Mutating an antibody Fv against a Hallella DUF3244 domain

The surface this antibody covers is a set of β-strands and adjoining loops on a DUF3244 domain-containing protein from Hallella sp. It mixes aromatic and aliphatic side chains with polar and charged ones. All structures and binding outcomes here come from computational prediction, and none is measured.

Target sequence: MDSQTTYLNYKVATSNGQGSRRCPANLAFLPSTWIDETRLYMKWRCNLGTVNIYVTDAVGHVVLRNIANCNFGEVTSWDISFWATNIYTLFIMVGENSYYDTFSYNASHTC

Starting Fv: VH: QVQLQESGPGLVAPSQSLSITCTVSGFTLTYYIDNWVRQPPGKGLEWLGMITGQDYTLYNSALKSRLSISKDNSKSQVFLKMNSLHTDDTARYYCARILVSALRYWGQGTTVTVSS VL: DIVLTQSPASLSASVGETVTITCRASGNIGGNLAWYQQKQGKSPQLLVYYADDLLDGVPSRFSGSGSGTQYSLKINSLQPDDFGSYYCQHRYKGSTFGGGTKLEIK

The predicted pose of the binder on its target:
């Protein structure tokens, strides 16, 4: 039951043409990613080894950084309920390639 | 391949304005943050400011009154303007594009000499 | 404004040695620190972002570490290609570069 769910649609940020060789070349290997009012979720669709995940605010300040060793089918999530209302960019770093989407988050509660 | 190329005036007189253009190619990202950095001869790097894909700007506080950064997304260009030039503004000027939190992609830089 | 104090300002070392360059911030920057290498006459090149994340393609003999106000770049087993200048940079509420470290061959 998802209220105010926003799904991310990844785009290539940078490509060196040589990353993601262990998975399909299209973007289907990237996790299904969404937010609600309190959490950011990723459902993993490929075993990518070590994956770096960053979220930055509108001025490039990192507000979330994690390293994931992804198991196909697992869901990873992080608490974002303390984030300010802002525009955020999520980056996934896989080898020499990076992928991103930008999303709005509205803080839903006062105190 | 991602490439950044600065284009500037070379020689400028004191008290005049500097305009430098950065042209970005090979980059498919529609959201980005571009930075300007300069380096006086024989000295270190100095951050000047940045612009985001949403047109937010931040500037070096010591230079803020003289700086303006803008962009033209249709031409993949970012612009630096600096007013009221001094001879101390002689430097190599770089544009650089952020990846996540760091300046991953740099232009080769363009030298600007401020001299009478 | 947060100031980065980088030390040493210069360093002489031989090929095969291990060196450490430090960067001290005047306030907590939460790991928002990067390291760059600059060869004479060239543009800076990113080595490390977010304190300890090595850019893919950078040799594993480079490593970053630190948190809060104290950060380091370590270069194991120096190679001839490693000589040049090194800069730290923070990007927390604006940006500042450290003063640089010139690494010279002994």
């Amino acid at each position: 039951m998802d209220s105010q769910t926003t799904y991310l649609n990844y785009k290539v940020a940078t490509s060196n043409g040589q990353g993601s060789r262990r998975c399909p070349a299209n973007l289907a290997f990237l996790p299904s990613t969404w937010i609600d009012e309190t959490r950011l979720y990723m459902k993993w669709r490929c075993n990518l080894g070590t994956v770096n995940i960053y979220v930055t605010d509108a001025v490039g300040h990192v507000v979330l950084r994690n390293i994931a060793n992804c198991n196909f089918g697992e869901v990873t999530s992080w608490d974002i309920s303390f984030w300010a209302t802002n525009i955020y960019t999520l980056f996934i770093m896989v080898g020499e390639n990076s992928y991103y989407d930008t999303f709005s988050y509205n803080a839903s509660h006062t105190c | 391949q991602v490439q950044l190329q600065e284009s500037g005036p070379g020689l400028v007189a004191p008290s005049q304005s500097l305009s430098i253009t950065c042209t970005v190619s090979g980059f498919t990202l529609t959201y980005y943050i571009d930075n300007w950095v300069r380096q006086p001869p024989g000295k270190g790097l100095e951050w000047l400011g940045m612009i985001t894909g949403q047109d937010y700007t931040l500037y070096n506080s010591a230079l803020k009154s003289r700086l303006s950064i803008s962009k033209d997304n249709s031409k993949s260009q970012v612009f630096l303007k600096m007013n009221s030039l001094h001879t101390d503004d002689t430097a190599r000027y770089y544009c650089a594009r952020i990846l996540v939190s760091a300046l991953r992609y740099w232009g080769q830089g363009t030298t600007v000499t401020v001299s009478s | 404004d947060i100031v980065l104090t980088q030390s040493p300002a210069s360093l002489s070392a031989s090929v095969g040695e291990t060196v450490t360059i430090t960067c001290r911030a005047s306030g907590n920057i939460g790991g928002n620190l990067a390291w760059y290498q600059q060869k004479q006459g060239k543009s800076p090149q990113l080595l490390v972002y977010y304190a300890d994340d090595l850019l893919d393609g950078v040799p594993s003999r480079f490593s970053g570490s630190g948190s809060g106000t104290q950060y380091s770049l370590k270069i194991n087993s120096l190679q001839p290609d490693d000589f040049g200048s090194y800069y730290c940079q923070h990007r927390y509420k604006g940006s500042t570069f450290g003063g640089g470290t010139k690494l010279e061959i002994k």

HC and LC mark the antibody's heavy and light chains, each numbered sequentially, and residues without either label belong to the target. At the outset, HC lies against A13, T14, T89, F91, M93 and Y100, while LC meets H61, V62, R65, G95 and E96. Both chains reach Y54 and V59. Each mutant is built on the current lead and compared with it, beginning with the starting Fv.

1. What does HC G53N/LC N32Y do in CDR-H2 and CDR-L1? Result: Predicted affinity falls. HC G53 has no stable target contact, and LC N32 only grazes H61 and V62. Both replacements add bulk, but the mutant cannot be placed reliably on the target, and their separate effects are unknown.

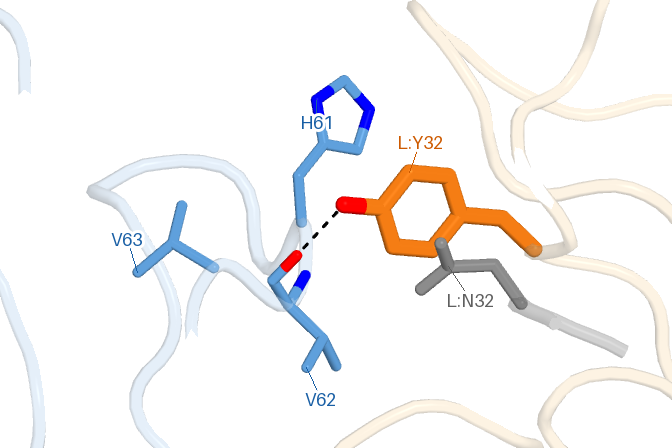
LC N32Y near target H61, V62 and V63, with the old side chain in gray, the new one in orange and target residues in blue. Only one of the repeated predictions is pictured each time, with dashes for its possible hydrogen bonds; the text counts only contacts that most of the models share.

2. How does HC I33T fare in CDR-H1? Result: It scores below the current lead. The isoleucine rests against V59, and the mutant's binding mode is uncertain. Threonine is shorter and more polar, so it probably makes a poorer partner for this hydrophobic loop residue.

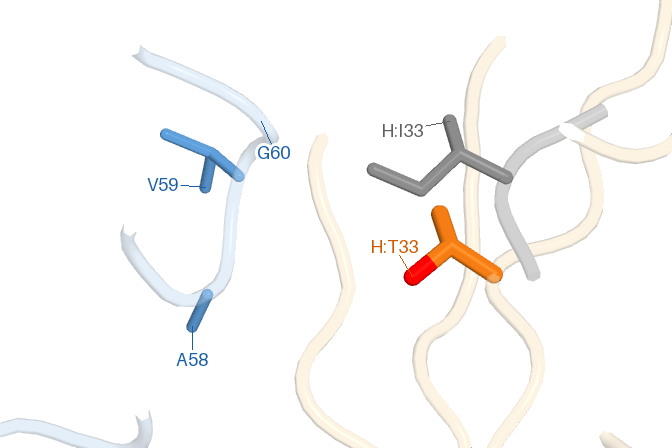
HC I33T beside target A58, V59 and G60.

3. What follows from HC L99K/LC Y92F, in the two CDR3 loops? Result: Predicted affinity decreases. HC L99 sits against M93 and LC Y92 against H61, whereas the mutant has no dependable placement. A charge beside methionine could be costly, though the lost tyrosine hydroxyl may also matter.

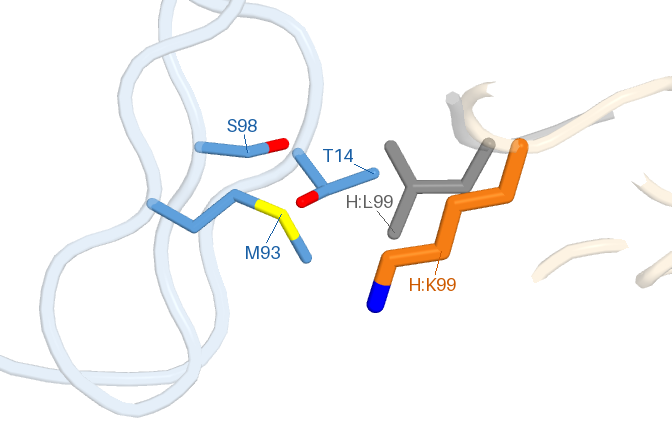
HC L99K with target T14, M93 and S98.

4. How does CDR-H2 respond to HC T52L? Result: The mutation is predicted to diminish binding. The threonine just brushes A58, and the leucine mutant's position is unresolved. A larger side chain without a hydroxyl may fit poorly beside this target loop.

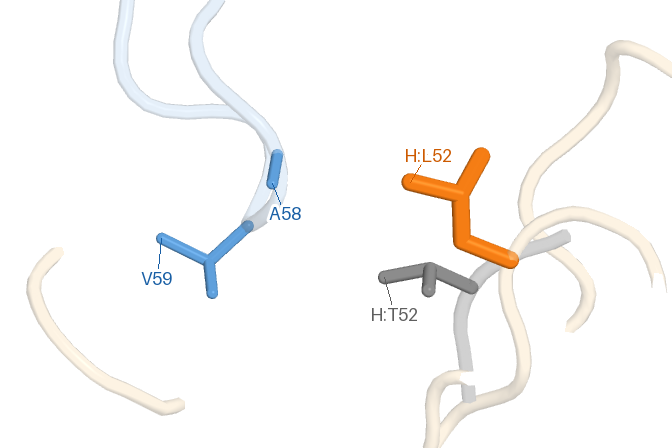
HC T52L next to target A58 and V59.

5. What happens with HC V100M in CDR-H3? Result: Predicted affinity falls. The valine nestles among Y54, F91 and M93, but no clear binding mode emerges with methionine. Both are hydrophobic, which suggests that this patch prefers the compact, branched shape to a long, flexible one.

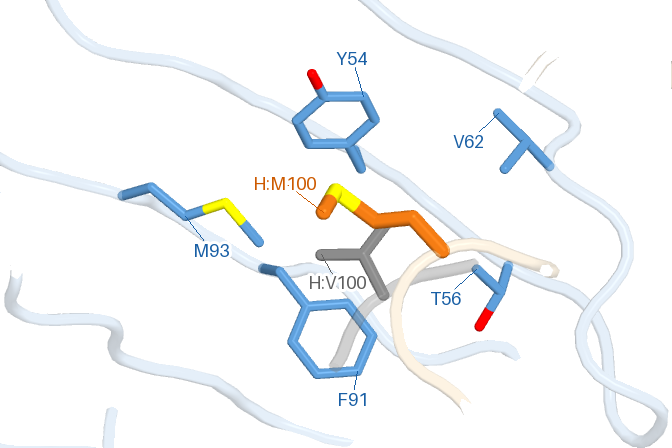
HC V100M among target Y54, T56, V62, F91 and M93.

6. Where does HC Y105N/LC Y50F, in CDR-H3 and CDR-L2, leave the design? Result: The mutant scores below the current lead. HC Y105 leans on T14, and LC Y50 covers Y54, V62 and R65. One position loses its ring and the other its hydroxyl. The resulting complex is too uncertain to show which loss counts.

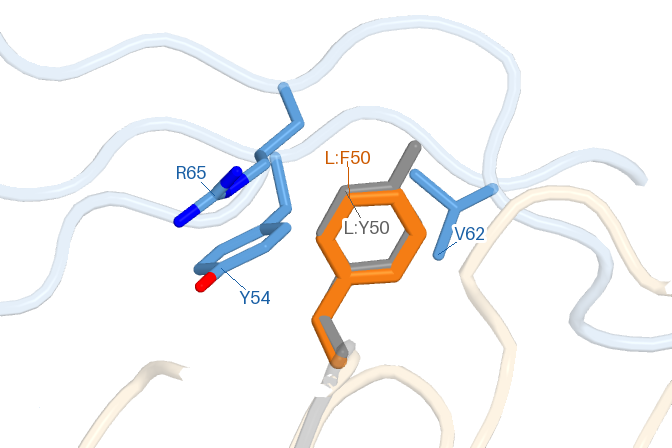
LC Y50F facing target Y54, V62 and R65.

7. What is the effect of HC L99T in CDR-H3? Result: Predicted affinity decreases. The leucine lies against M93, and the threonine mutant is not docked with any certainty. A short, polar side chain probably offers too little hydrophobic surface to cover the methionine.

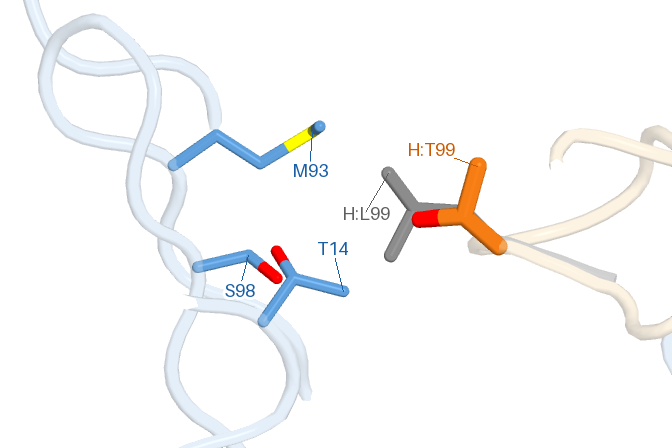
HC L99T near target T14, M93 and S98.

8. What does HC L29M do in CDR-H1? Result: Predicted affinity rises, and this mutant becomes the current lead. The leucine contacts A13 and Y100, while the methionine only skims A13 in this model. LC D56 also loses its hydrogen bond to the E96 backbone. These contacts do not explain the gain.

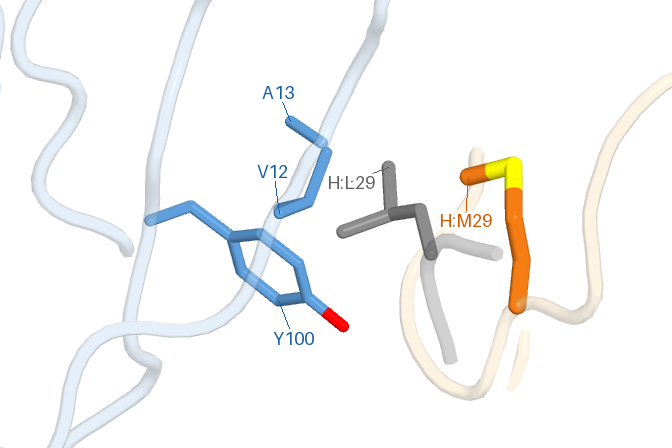
HC L29M with target V12, A13 and Y100.

9. How does LC Y50W fare in CDR-L2? Result: Predicted affinity falls sharply. In the current lead the tyrosine rests on V62 and R65, and with tryptophan the antibody has no reliable placement. The wider double ring may be more than this space can hold.

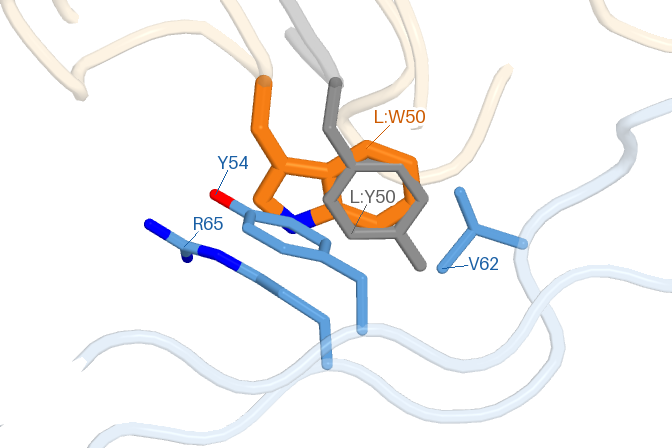
LC Y50W beside target Y54, V62 and R65.

10. What comes of HC T52V in CDR-H2? Result: It scores below the current lead. The threonine's light touch on A58 gives way to an uncertain complex. Valine is nearly the same size as threonine, so together with HC T52L this points to a role for the hydroxyl, although no hydrogen bond to the target is seen.

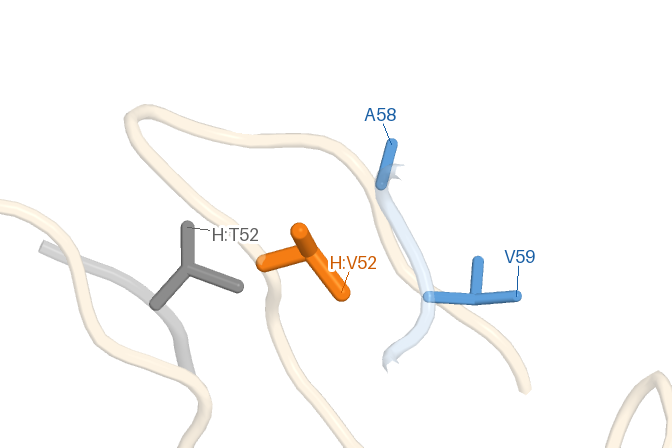
HC T52V near target A58 and V59.

11. How does CDR-H3 respond to HC L99F? Result: The mutation is predicted to boost binding and is carried forward. In the current lead the leucine contacts T14, whereas phenylalanine spans both T14 and M93. Aromatic rings pair well with methionine, and broader hydrophobic coverage would also account for the drop with threonine.

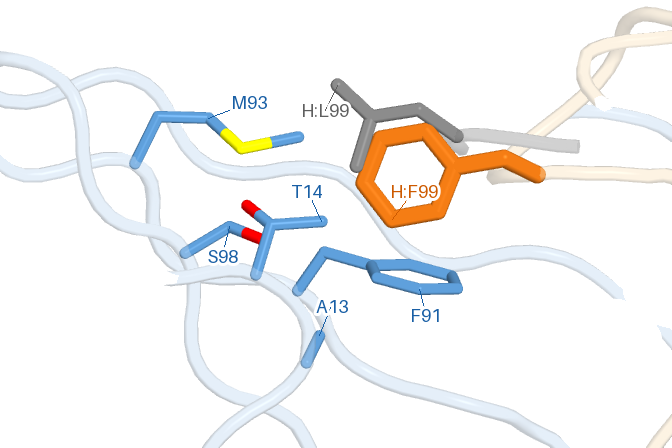
HC L99F among target A13, T14, F91, M93 and S98.

12. What happens with LC D53T in CDR-L2? Result: Predicted affinity increases, making this the current lead. The aspartate forms a salt bridge with R65, and both touches and hydrogen-bonds to Y54. Threonine keeps the Y54 interactions and replaces the salt bridge with a hydrogen bond. Since neighboring LC D52 also pairs with R65, a second negative charge may be unnecessary and costly to shield from water.

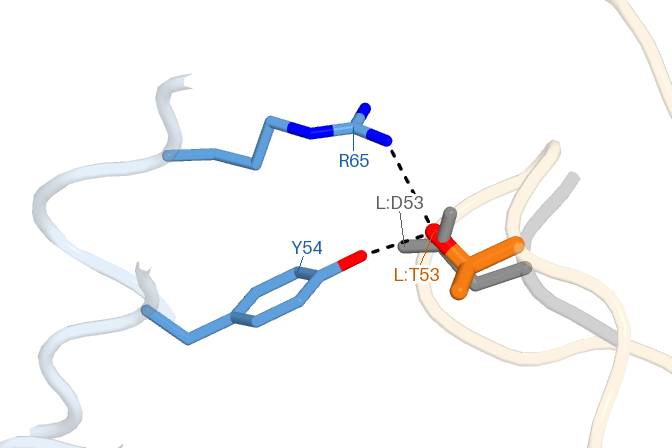
LC D53T with target Y54 and R65.

13. What does HC T30V/Y32R do in CDR-H1? Result: The mutant scores above the current lead and takes its place. HC V30 keeps the threonine's backbone hydrogen bond to Y100, and neither tyrosine nor arginine at HC 32 holds a lasting target contact. Between them, HC Y31 gains contact with T56. The loop may settle differently, but neither mutation can be credited alone.

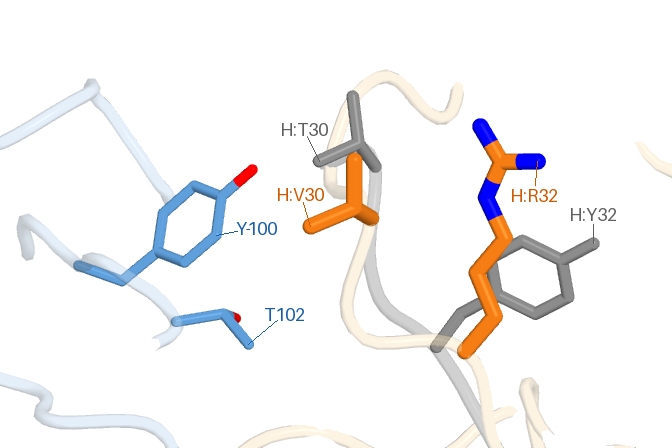
HC T30V/Y32R with target Y100 and T102.

14. What is the effect of LC N32I in CDR-L1? Result: Predicted affinity decreases steeply. The asparagine lies at the fringe of H61 and V62, and the isoleucine mutant has no well-defined binding mode. So light a contact hardly explains the drop. As the mutant containing LC N32Y also lost ground, a small polar residue may suit this spot.

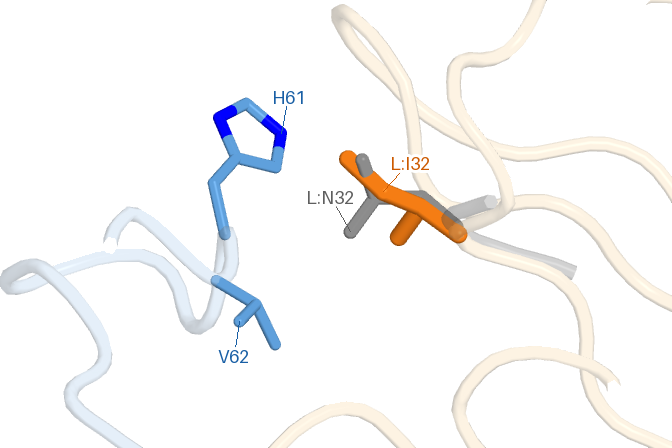
LC N32I beside target H61 and V62.

15. How does LC R91K fare in CDR-L3? Result: Predicted affinity is about unchanged, and the current lead stays. The arginine hydrogen-bonds to the V59 backbone and makes a backbone hydrogen bond with H61, while lysine only grazes both. HC Y31 loses its T56 contact, but LC N32 now touches and hydrogen-bonds to H61, which may compensate.

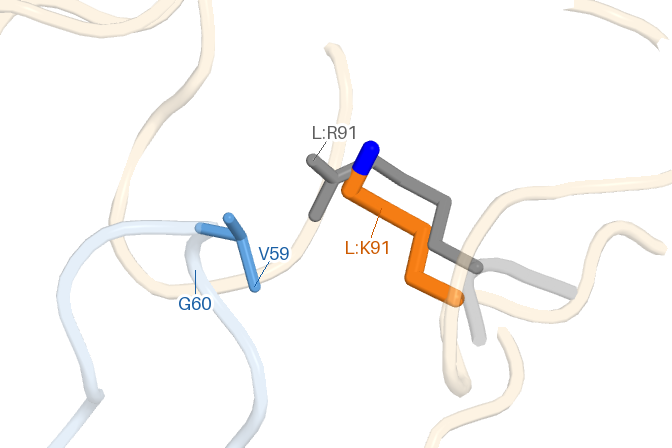
LC R91K near target V59 and G60.

16. What follows from the CDR-H1 reversion HC M29L? Result: It is predicted to diminish binding. In this background, methionine and leucine both lie against A13 and Y100, so the contacts do not separate them. The preference for methionine nevertheless holds in both directions, perhaps because its unbranched chain adapts better to the surface.

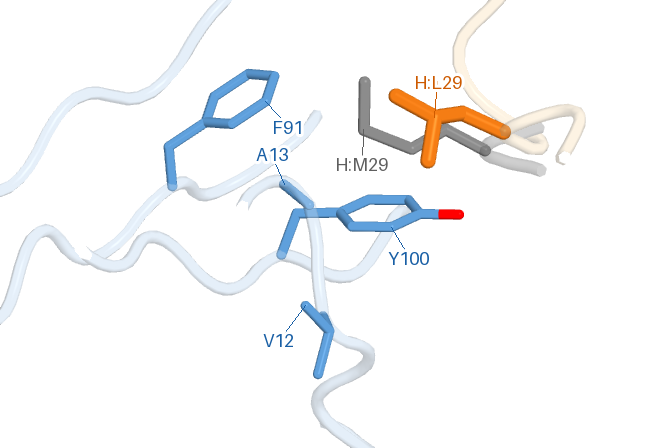
HC M29L with target V12, A13, F91 and Y100.

17. What does LC Y50T do in CDR-L2? Result: The mutant scores about level with the current lead and is not carried forward. The tyrosine covers Y54, V62 and R65. Threonine gives up V62, stays against Y54 and makes a backbone hydrogen bond with R65. A ring thus seems dispensable here, and the position appears to tolerate shrinking better than growing.

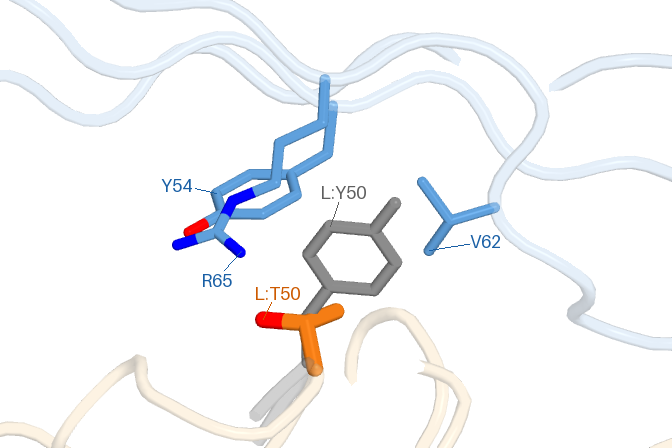
LC Y50T facing target Y54, V62 and R65.

18. What happens with HC S101Y/LC R91Q, in the two CDR3 loops? Result: Predicted affinity falls by a wide margin. HC S101 brushes G60 and V62, and the tyrosine settles against V62. LC Q91 loses the arginine's hydrogen bonds to V59 and H61, while HC Y31 trades T56 for Y100 and LC T53 stops packing against Y54. Lysine shed the same hydrogen bonds at little cost, so the lost charge or the added bulk may be responsible, but the two are not tested apart.

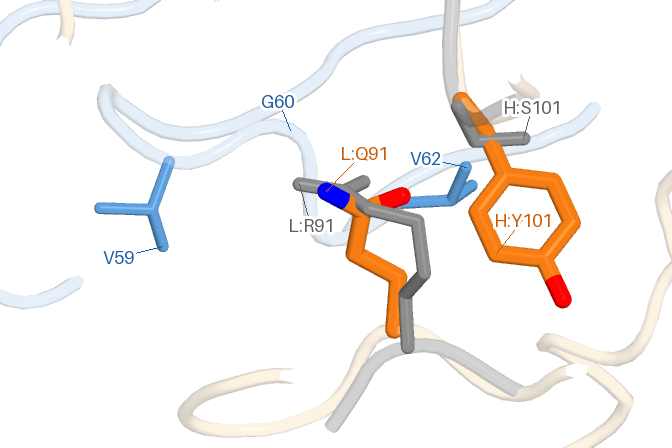
HC S101Y/LC R91Q around target V59, G60 and V62.

The best design is the lead established by mutant 13, carrying HC L29M/T30V/Y32R/L99F and LC D53T. Its predicted affinity is far above that of the starting Fv, and its interface is modelled with confidence.

Final Fv: VH: QVQLQESGPGLVAPSQSLSITCTVSGFTMVYRIDNWVRQPPGKGLEWLGMITGQDYTLYNSALKSRLSISKDNSKSQVFLKMNSLHTDDTARYYCARIFVSALRYWGQGTTVTVSS VL: DIVLTQSPASLSASVGETVTITCRASGNIGGNLAWYQQKQGKSPQLLVYYADTLLDGVPSRFSGSGSGTQYSLKINSLQPDDFGSYYCQHRYKGSTFGGGTKLEIK

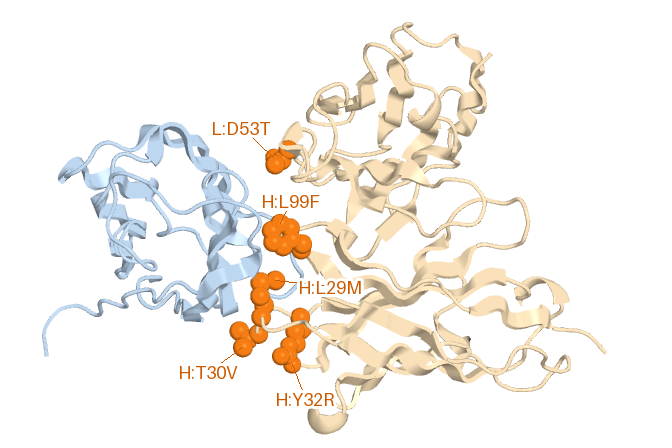
The whole final complex, with the target in pale blue, the binder in pale orange and side chains that differ from the start as orange spheres.

What does this target want from a binder? On the strands, the predictions favor closely fitted hydrophobic side chains: phenylalanine at HC 99 across T14, F91 and M93, compact valine at HC 100 against Y54 and F91, and methionine at HC 29 against A13 and Y100. HC V30 holds Y100 through a backbone hydrogen bond, and HC Y31 covers T56, T89 and F91. The loop residue V59 is enclosed by HC I33, M50, T52 and Y56, with isoleucine preferred to threonine at HC 33.

Around Y54 and R65, the predictions favor a neutral hydrogen-bonding threonine at LC 53 beside the LC D52 salt bridge, with tyrosine or threonine at LC 50. Arginine and lysine do about equally well at LC 91, next to V59 and H61. The predictions argue most strongly against tryptophan at LC 50, isoleucine at LC 32 and the pair HC S101Y/LC R91Q. They also disfavor threonine at HC 99, methionine at HC 100, and valine or leucine in place of HC T52.